# Designing a minibinder against a Desulfurobacteriaceae pyrophosphokinase

The target, 2-amino-4-hydroxy-6-hydroxymethyldihydropteridine pyrophosphokinase: MRVVLILGTNLGNRLDNLRRAEELIGKFVGRILVKSPILETPPFGVEKQPPFLNYGLLVETFHPPFELLNLLKWIERRVGRYRTFRWGPRVVDVDIVEYGNVKVDTPLLKIPHPGLRDRQFFREIYGYLNLYNRYEFKMKEKAWSSR

The 94-residue starting binder: MLDEEDVEEIRRKLSKLEKGESVELKAKNNPDIKYRVVRNEKGKYVVIVRLGDGILPQEVDSEEEAVEALKKKIKEMLRLKDQGELFDYLDELE

The two are predicted to dock like this:
């Protein structure tokens, strides 16, 4: 199943956080097909925060949506865990934006992610990755049509 | 704990698993524990054991190692659950 993930970080070594999360995703979640460009975005809201780095991954996974959610939570903790306390700040977020054509609407998980409606950088990253998906779908349709 | 019947079923299912395929596994004696094994594009095995929100992934090289990993993680997960240490200490156990 193809899934769209969006990663974000604004703490510590932001590029290293993304690299470490990407490595764990490639190892435990599935094969990374496409990476979007990295975007630097301002923090949301009125409070001052460091700017975010965000980017997207198109991933081929065999994990069902809730197992994927739990794996991504495990990955977030693995990247951001501080040895001196368990509840230290999470330094990277990994959101499930799309999971094939599946729809999930529960308190724990919403697919497609509401950020597609509510946030411009979600749409920019998704648009980049979705062009790749549409391109591959067009290739499959062309093969069927040539029969 | 996995019994011998569960182990034999796991071995049989894993022996049929091709690259890019996965199988969900059920232990009748532990209905709250869920298992999944994925054979990835490199031919290795990603073993997933879940109990509630707790999850223990592991990558191993062979089906026999995958069986042993499942047995070990289920035993550890049940011990930690019984001791109340399951959630936040799972990542700290090597």
């Amino acid at each position: 199943m193809r899934v769209v993930l969006i990663l974000g970080t604004n703490l510590g070594n932001r590029l290293d956080n993304l690299r470490r999360a990407e490595e764990l995703i490639g190892k435990f979640v599935g094969r990374i097909l496409v990476k979007s460009p990295i975007l630097e975005t301002p923090p949301f809201g009125v409070e001052k925060q460091p700017p975010f780095l965000n980017y997207g991954l198109l991933v081929e996974t065999f994990h069902p949506p809730f197992e994927l959610l739990n794996l991504l939570k495990w990955i977030e903790r693995r990247v951001g865990r501080y040895r001196t306390f368990r509840w230290g700040p999470r330094v990277v977020d990994v959101d499930i934006v799309e999971y094939g054509n599946v729809k999930v609407d529960t308190p724990l998980l919403k697919i497609p992610h509401p950020g597609l409606r509510d946030r411009q950088f979600f749409r920019e990253i998704y648009g980049y990755l979705n062009l790749y998906n549409r391109y591959e779908f067009k290739m499959k349709e062309k093969a069927w049509s040539s029969r | 704990m996995l019994d011998e019947e569960d182990v034999e079923e796991i071995r049989r299912k894993l022996s049929k698993l091709e690259k890019g395929e996965s199988v969900e596994l059920k232990a009748k004696n532990n209905p709250d524990i869920k298992y999944r094994v994925v054979r990835n594009e490199k031919g290795k095995y990603v073993v997933i054991v879940r109990l509630g929100d707790g999850i223990l992934p592991q990558e191993v090289d062979s089906e026999e190692e995958a069986v042993e990993a499942l047995k070990k993680k289920i035993k550890e997960m049940l011990r930690l659950k019984d001791q109340g240490e399951l959630f936040d200490y799972l990542d700290e156990l090597e």

The target site spans helix residues K27, F28, E67, N70, L71, W74, R77 and R81, strand residue R31, and loop residues F62, H63, P64, R86, W87 and L108. All structures and binding outcomes here are computed, and none has been measured. Substitutions are always in the binder, and each variant is compared with the current lead, initially the starting design.

## E21A+I55Y

Binder E21 has no steady contact, while I55 packs against target N70, L71 and W74. Should this variant be prioritized?

No, predicted binding falls sharply. No reliable pose emerges. Tyrosine may be too bulky for this largely hydrophobic patch, though E21A could contribute.

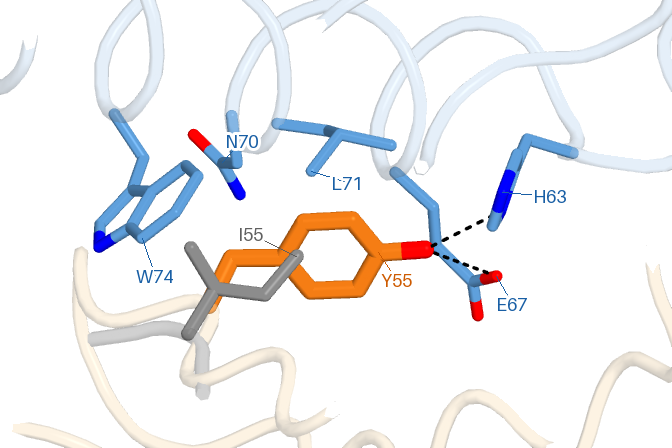
I55Y near target N70, L71 and W74, with the old side chain gray, the new one orange and target residues blue. Only one of the repeated predictions is pictured each time, with dashes for its possible hydrogen bonds; the discussion ignores those that don't recur across predictions.

## I48M+E59Y

Binder I48 rests on target H63, E67 and L71, and E59 on target K27. What is the binding consequence?

Predicted binding is greatly reduced, and the binder's placement becomes uncertain. Removing an acid beside a lysine may hurt, as may replacing a branched side chain with flexible methionine.

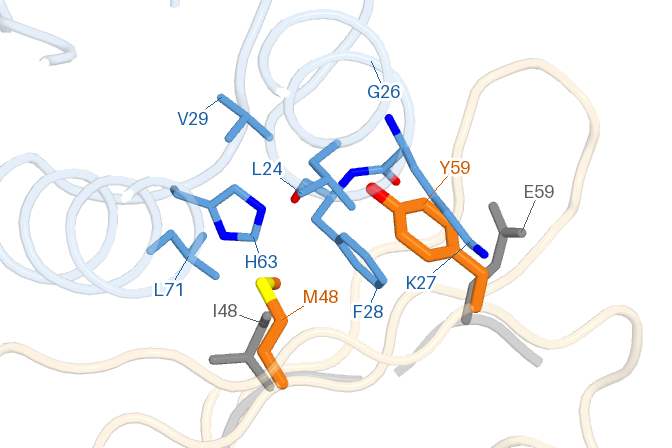
I48M+E59Y overlaid on the earlier pose, near target K27, F28, H63 and L71.

## R36Y+D88Q

Binder R36 contacts target P64 and forms a salt bridge with target E67, while D88 forms one with target R86. Keep, cut or indifferent?

Cut, as modelled binding is much worse. No convincing complex forms, plausibly because both replacements are neutral and cannot sustain those bridges.

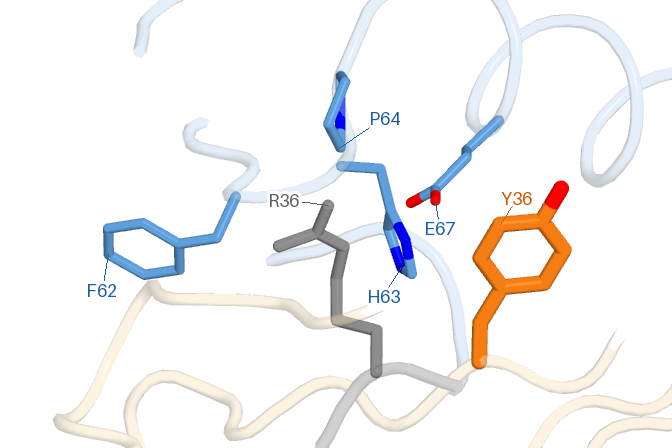
R36Y beside target F62, H63, P64 and E67.

## G20N+E94D

Binder G20 grazes target F62, and E94 has no stable partner. Is this variant worth making?

Yes, predicted binding rises, and it becomes the current lead. N20 packs against target F62, and D94 brushes target R78. Binder R50 gains a salt bridge with target E67, although binder E24 now sits near that same acid. The added packing and bridge may outweigh the repulsion.

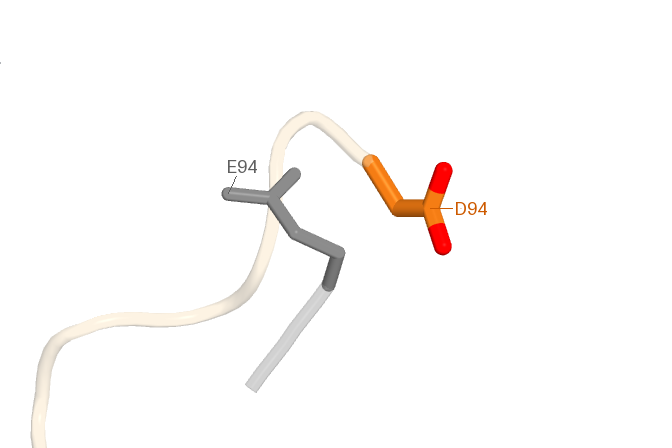
E94D with the old binder overlaid on the new pose and no target residue close enough to draw.

## S22Y+D88P+L90F+E92W

All four binder residues make light contact: S22 with target F62, D88 with target R86 and W87, L90 with target R77, and E92 with target R81 and R86. How does binding respond?

It is predicted to drop steeply, with no dependable pose. Proline may disrupt the binder's third helix, and three new aromatic side chains may crowd the interface.

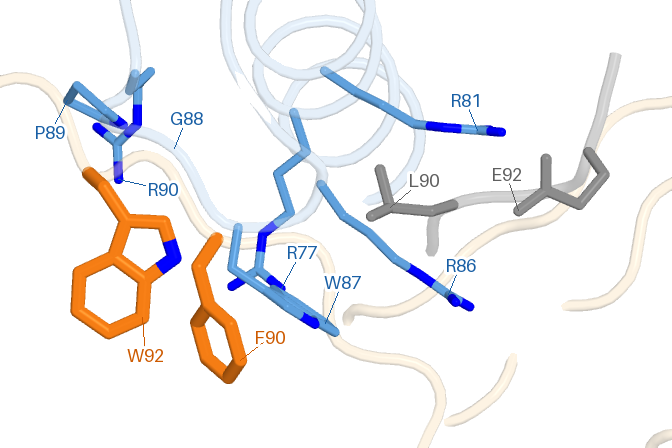
L90F+E92W overlaid on the earlier pose, near target R77, R81, R86 and W87.

## S22A+R50T

Binder S22 lightly touches target F62, while R50 packs and pairs with target E67. What is the call?

Cut, since computed binding worsens greatly. The binder finds no clear placement. Threonine lacks arginine's reach and charge, making the lost bridge a likely cause, though S22A is not tested alone.

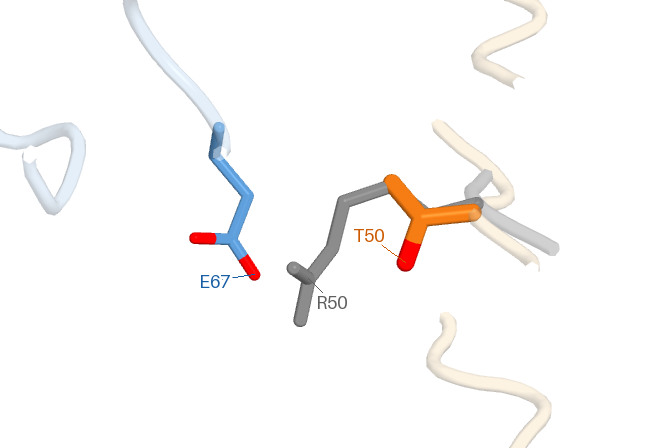
R50T beside target E67.

## E41D+E59R+L90I+L93R

Binder E41 forms a salt bridge with target R31, E59 lies against target K27, L90 skims target R77, and L93 has no steady contact. Does this variant deserve priority?

No, expected binding falls a long way, and the pose is unresolved. The new arginines may repel basic target residues, and the shorter D41 may not reach its partner.

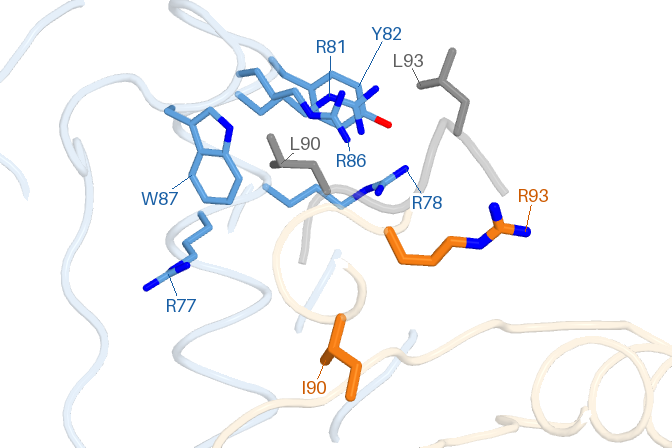
L90I+L93R overlaid on the earlier pose, near target R77, R78, R81 and R86.

## E21P+D91H

Binder E21 grazes target F62, and D91 has backbone hydrogen bonding with target R78 and R81. What happens to binding?

Predicted binding is much reduced. P21 packs against target F62, but H91 holds no steady contact. Target H63 trades binder I48 for V38. Losing an acid near the arginines may be costly, and proline may distort the first strand.

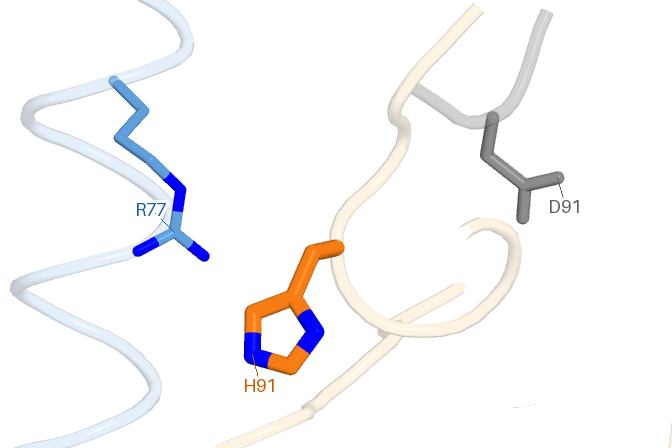
D91H near target R77, with the old binder overlaid on the new pose.

## R50P+G52Q

Binder R50 forms a salt bridge with target E67, and loop residue G52 brushes target N70. Keep or cut?

Cut, because modelled binding deteriorates sharply. No trustworthy pose remains. Proline removes the charge and suits a strand poorly, while glutamine may restrict the loop.

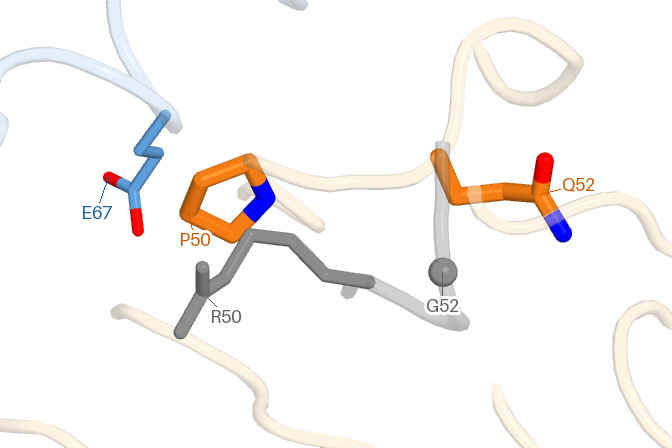
R50P+G52Q overlaid on the earlier pose, near target E67.

## I48T+E92N

Binder I48 packs against target H63, E67 and L71, and E92 lightly touches target R81 and R86. Should this variant be made?

Yes, predicted binding rises, and it takes over as the current lead. T48 only grazes target H63 and E67, and N92 has no steady contact. These thinner contacts do not explain the gain, though a small polar residue may suit the histidine and glutamate nearby.

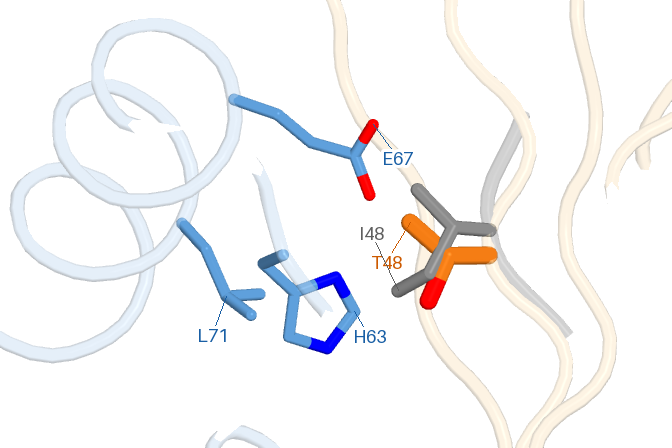
I48T beside target H63, E67 and L71.

## R50T+D53E

In this lead, binder R50 has no steady contact, and D53 skims target N70. What is the effect on binding?

Computed binding drops heavily, and the pose shifts. T50 grazes target E67, while E53 lightly touches target N70 and L108. Arginine's charge may help position the binder even without a persistent bridge.

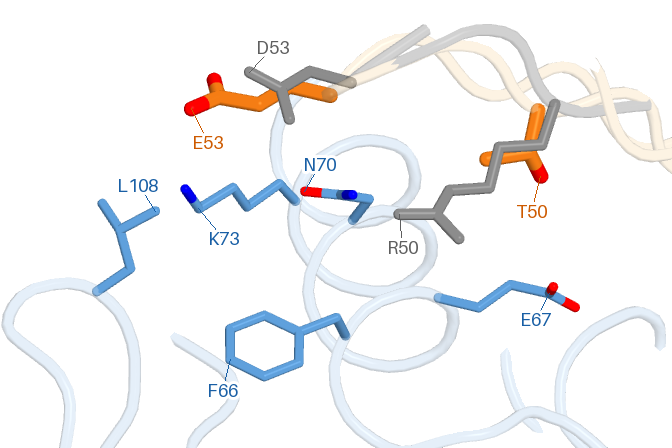
R50T+D53E near target E67, N70 and L108.

## R12E+D53E+G54A+Q58E

Binder R12 and G54 have no steady contacts, D53 brushes target N70, and Q58 brushes target F28. What is the verdict?

Keep, as predicted binding improves, making this the current lead. The only new contact at these positions is a light one between E53 and target L108. Extra negative charge may complement the site's basic residues, but no substitution can be credited alone. The presence of D53E here points to R50T as the previous variant's likelier problem.

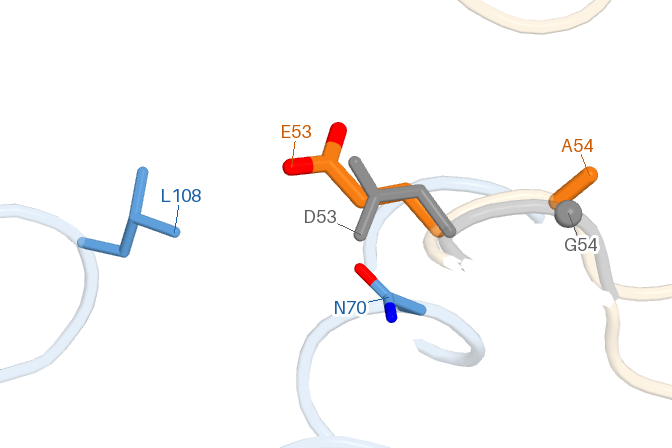
D53E+G54A near target N70 and L108.

## V23I+V38I

Binder V23 has no steady contact, while V38 packs against target F62. Is this pair a priority?

No, expected binding falls sharply, with no reliable pose. Even one extra carbon at each position may crowd the target's F62 or the binder's own fold.

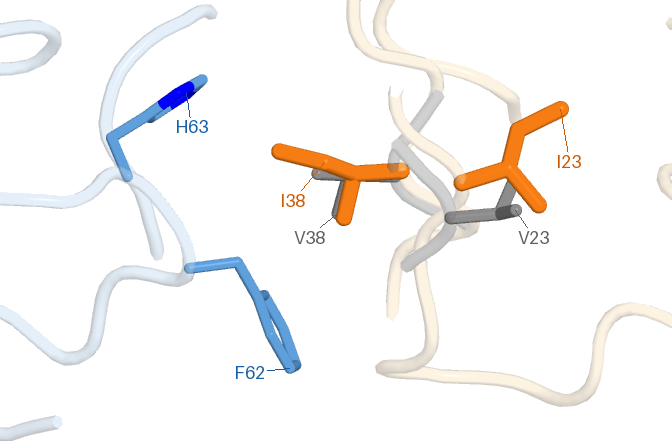
V23I+V38I overlaid on the earlier pose, near target F62 and H63.

## E21W+E59Q

Binder E21 grazes target F62, and E59 rests on target K27. How does binding change?

Predicted binding is greatly reduced. W21 and Q59 keep those contacts, but the pose shifts. Despite new contacts elsewhere, binder R50 loses its bridge to target E67, and T48 its packing on target H63. Glutamine resembles glutamate in shape, so the missing charge may matter, as may tryptophan's bulk.

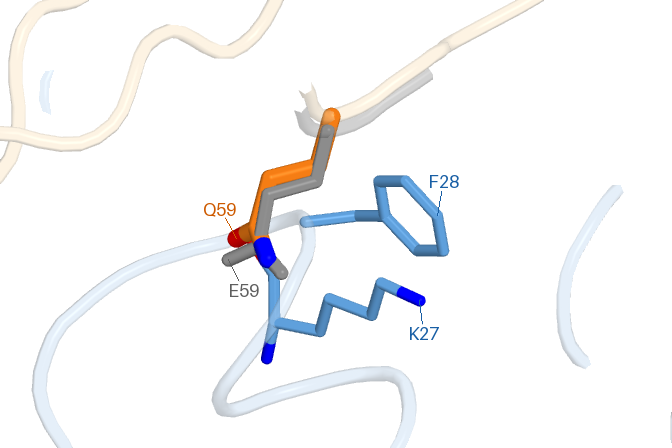
E59Q beside target K27 and F28.

## N20L+E24Q+V46I+E59R

Binder N20 brushes target F62, E24 sits near the like-charged target E67, and V46 and E59 pack against target F28 and K27, respectively. Keep, cut or indifferent?

Cut, since modelled binding is far worse. L20 packs against target F62 and Q24 removes the repulsion, but I46 only skims target K27, F28 and H63. R59 puts positive charge against target K27, a plausible penalty. Binder S22, E41 and T48 also lose interactions with target F62, R31 and H63, respectively.

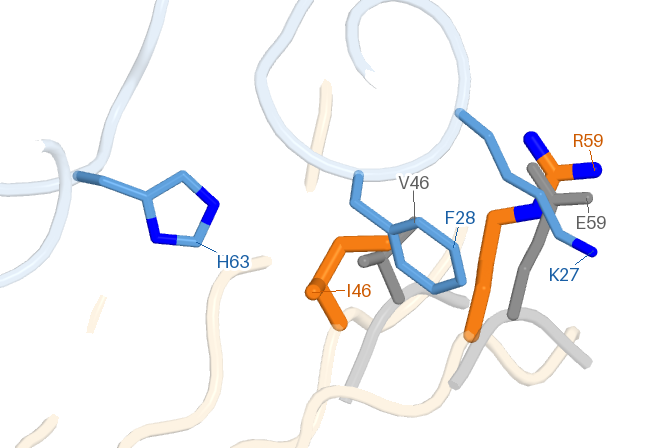
V46I+E59R near target K27, F28 and H63.

## What the predictions favor

The best design carries R12E+G20N+I48T+D53E+G54A+Q58E+E92N+E94D: MLDEEDVEEIREKLSKLEKNESVELKAKNNPDIKYRVVRNEKGKYVVTVRLGEAILPEEVDSEEEAVEALKKKIKEMLRLKDQGELFDYLDNLD

Its modelled interface is confident, and it is predicted to bind far better than the starting design.

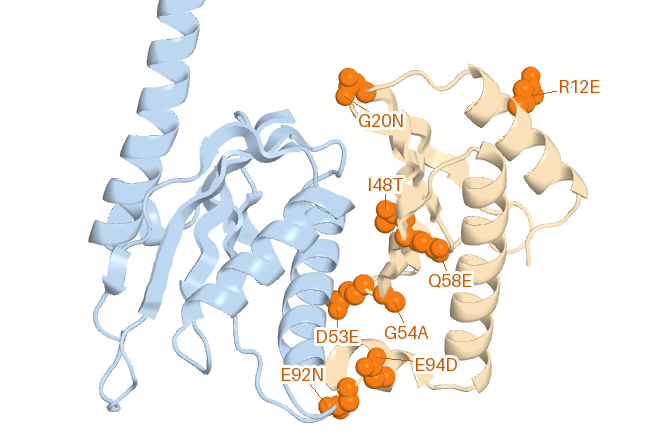
The final complex, with the target pale blue, the binder pale orange and substituted side chains as orange spheres.

The predictions favor compact packing along the binder's strands. Binder I55 and P57 cover target L71 and W74, helped by Y89 on W74, while binder V46 and P57 meet target F28. Small side chains suit binder positions 22 and 38 against target F62, and threonine suits position 48 against target H63.

Around this packing, they favor complementary charges: binder R36 and R50 for target E67, binder E41 for target R31, and binder E59 beside target K27. Every variant replacing R50 or E59 has much weaker predicted binding, though always with other substitutions present. With the same caveat, the predictions argue against enlarging the packing residues, introducing proline into strands or helices, and placing positive charge near the target's lysine and arginines.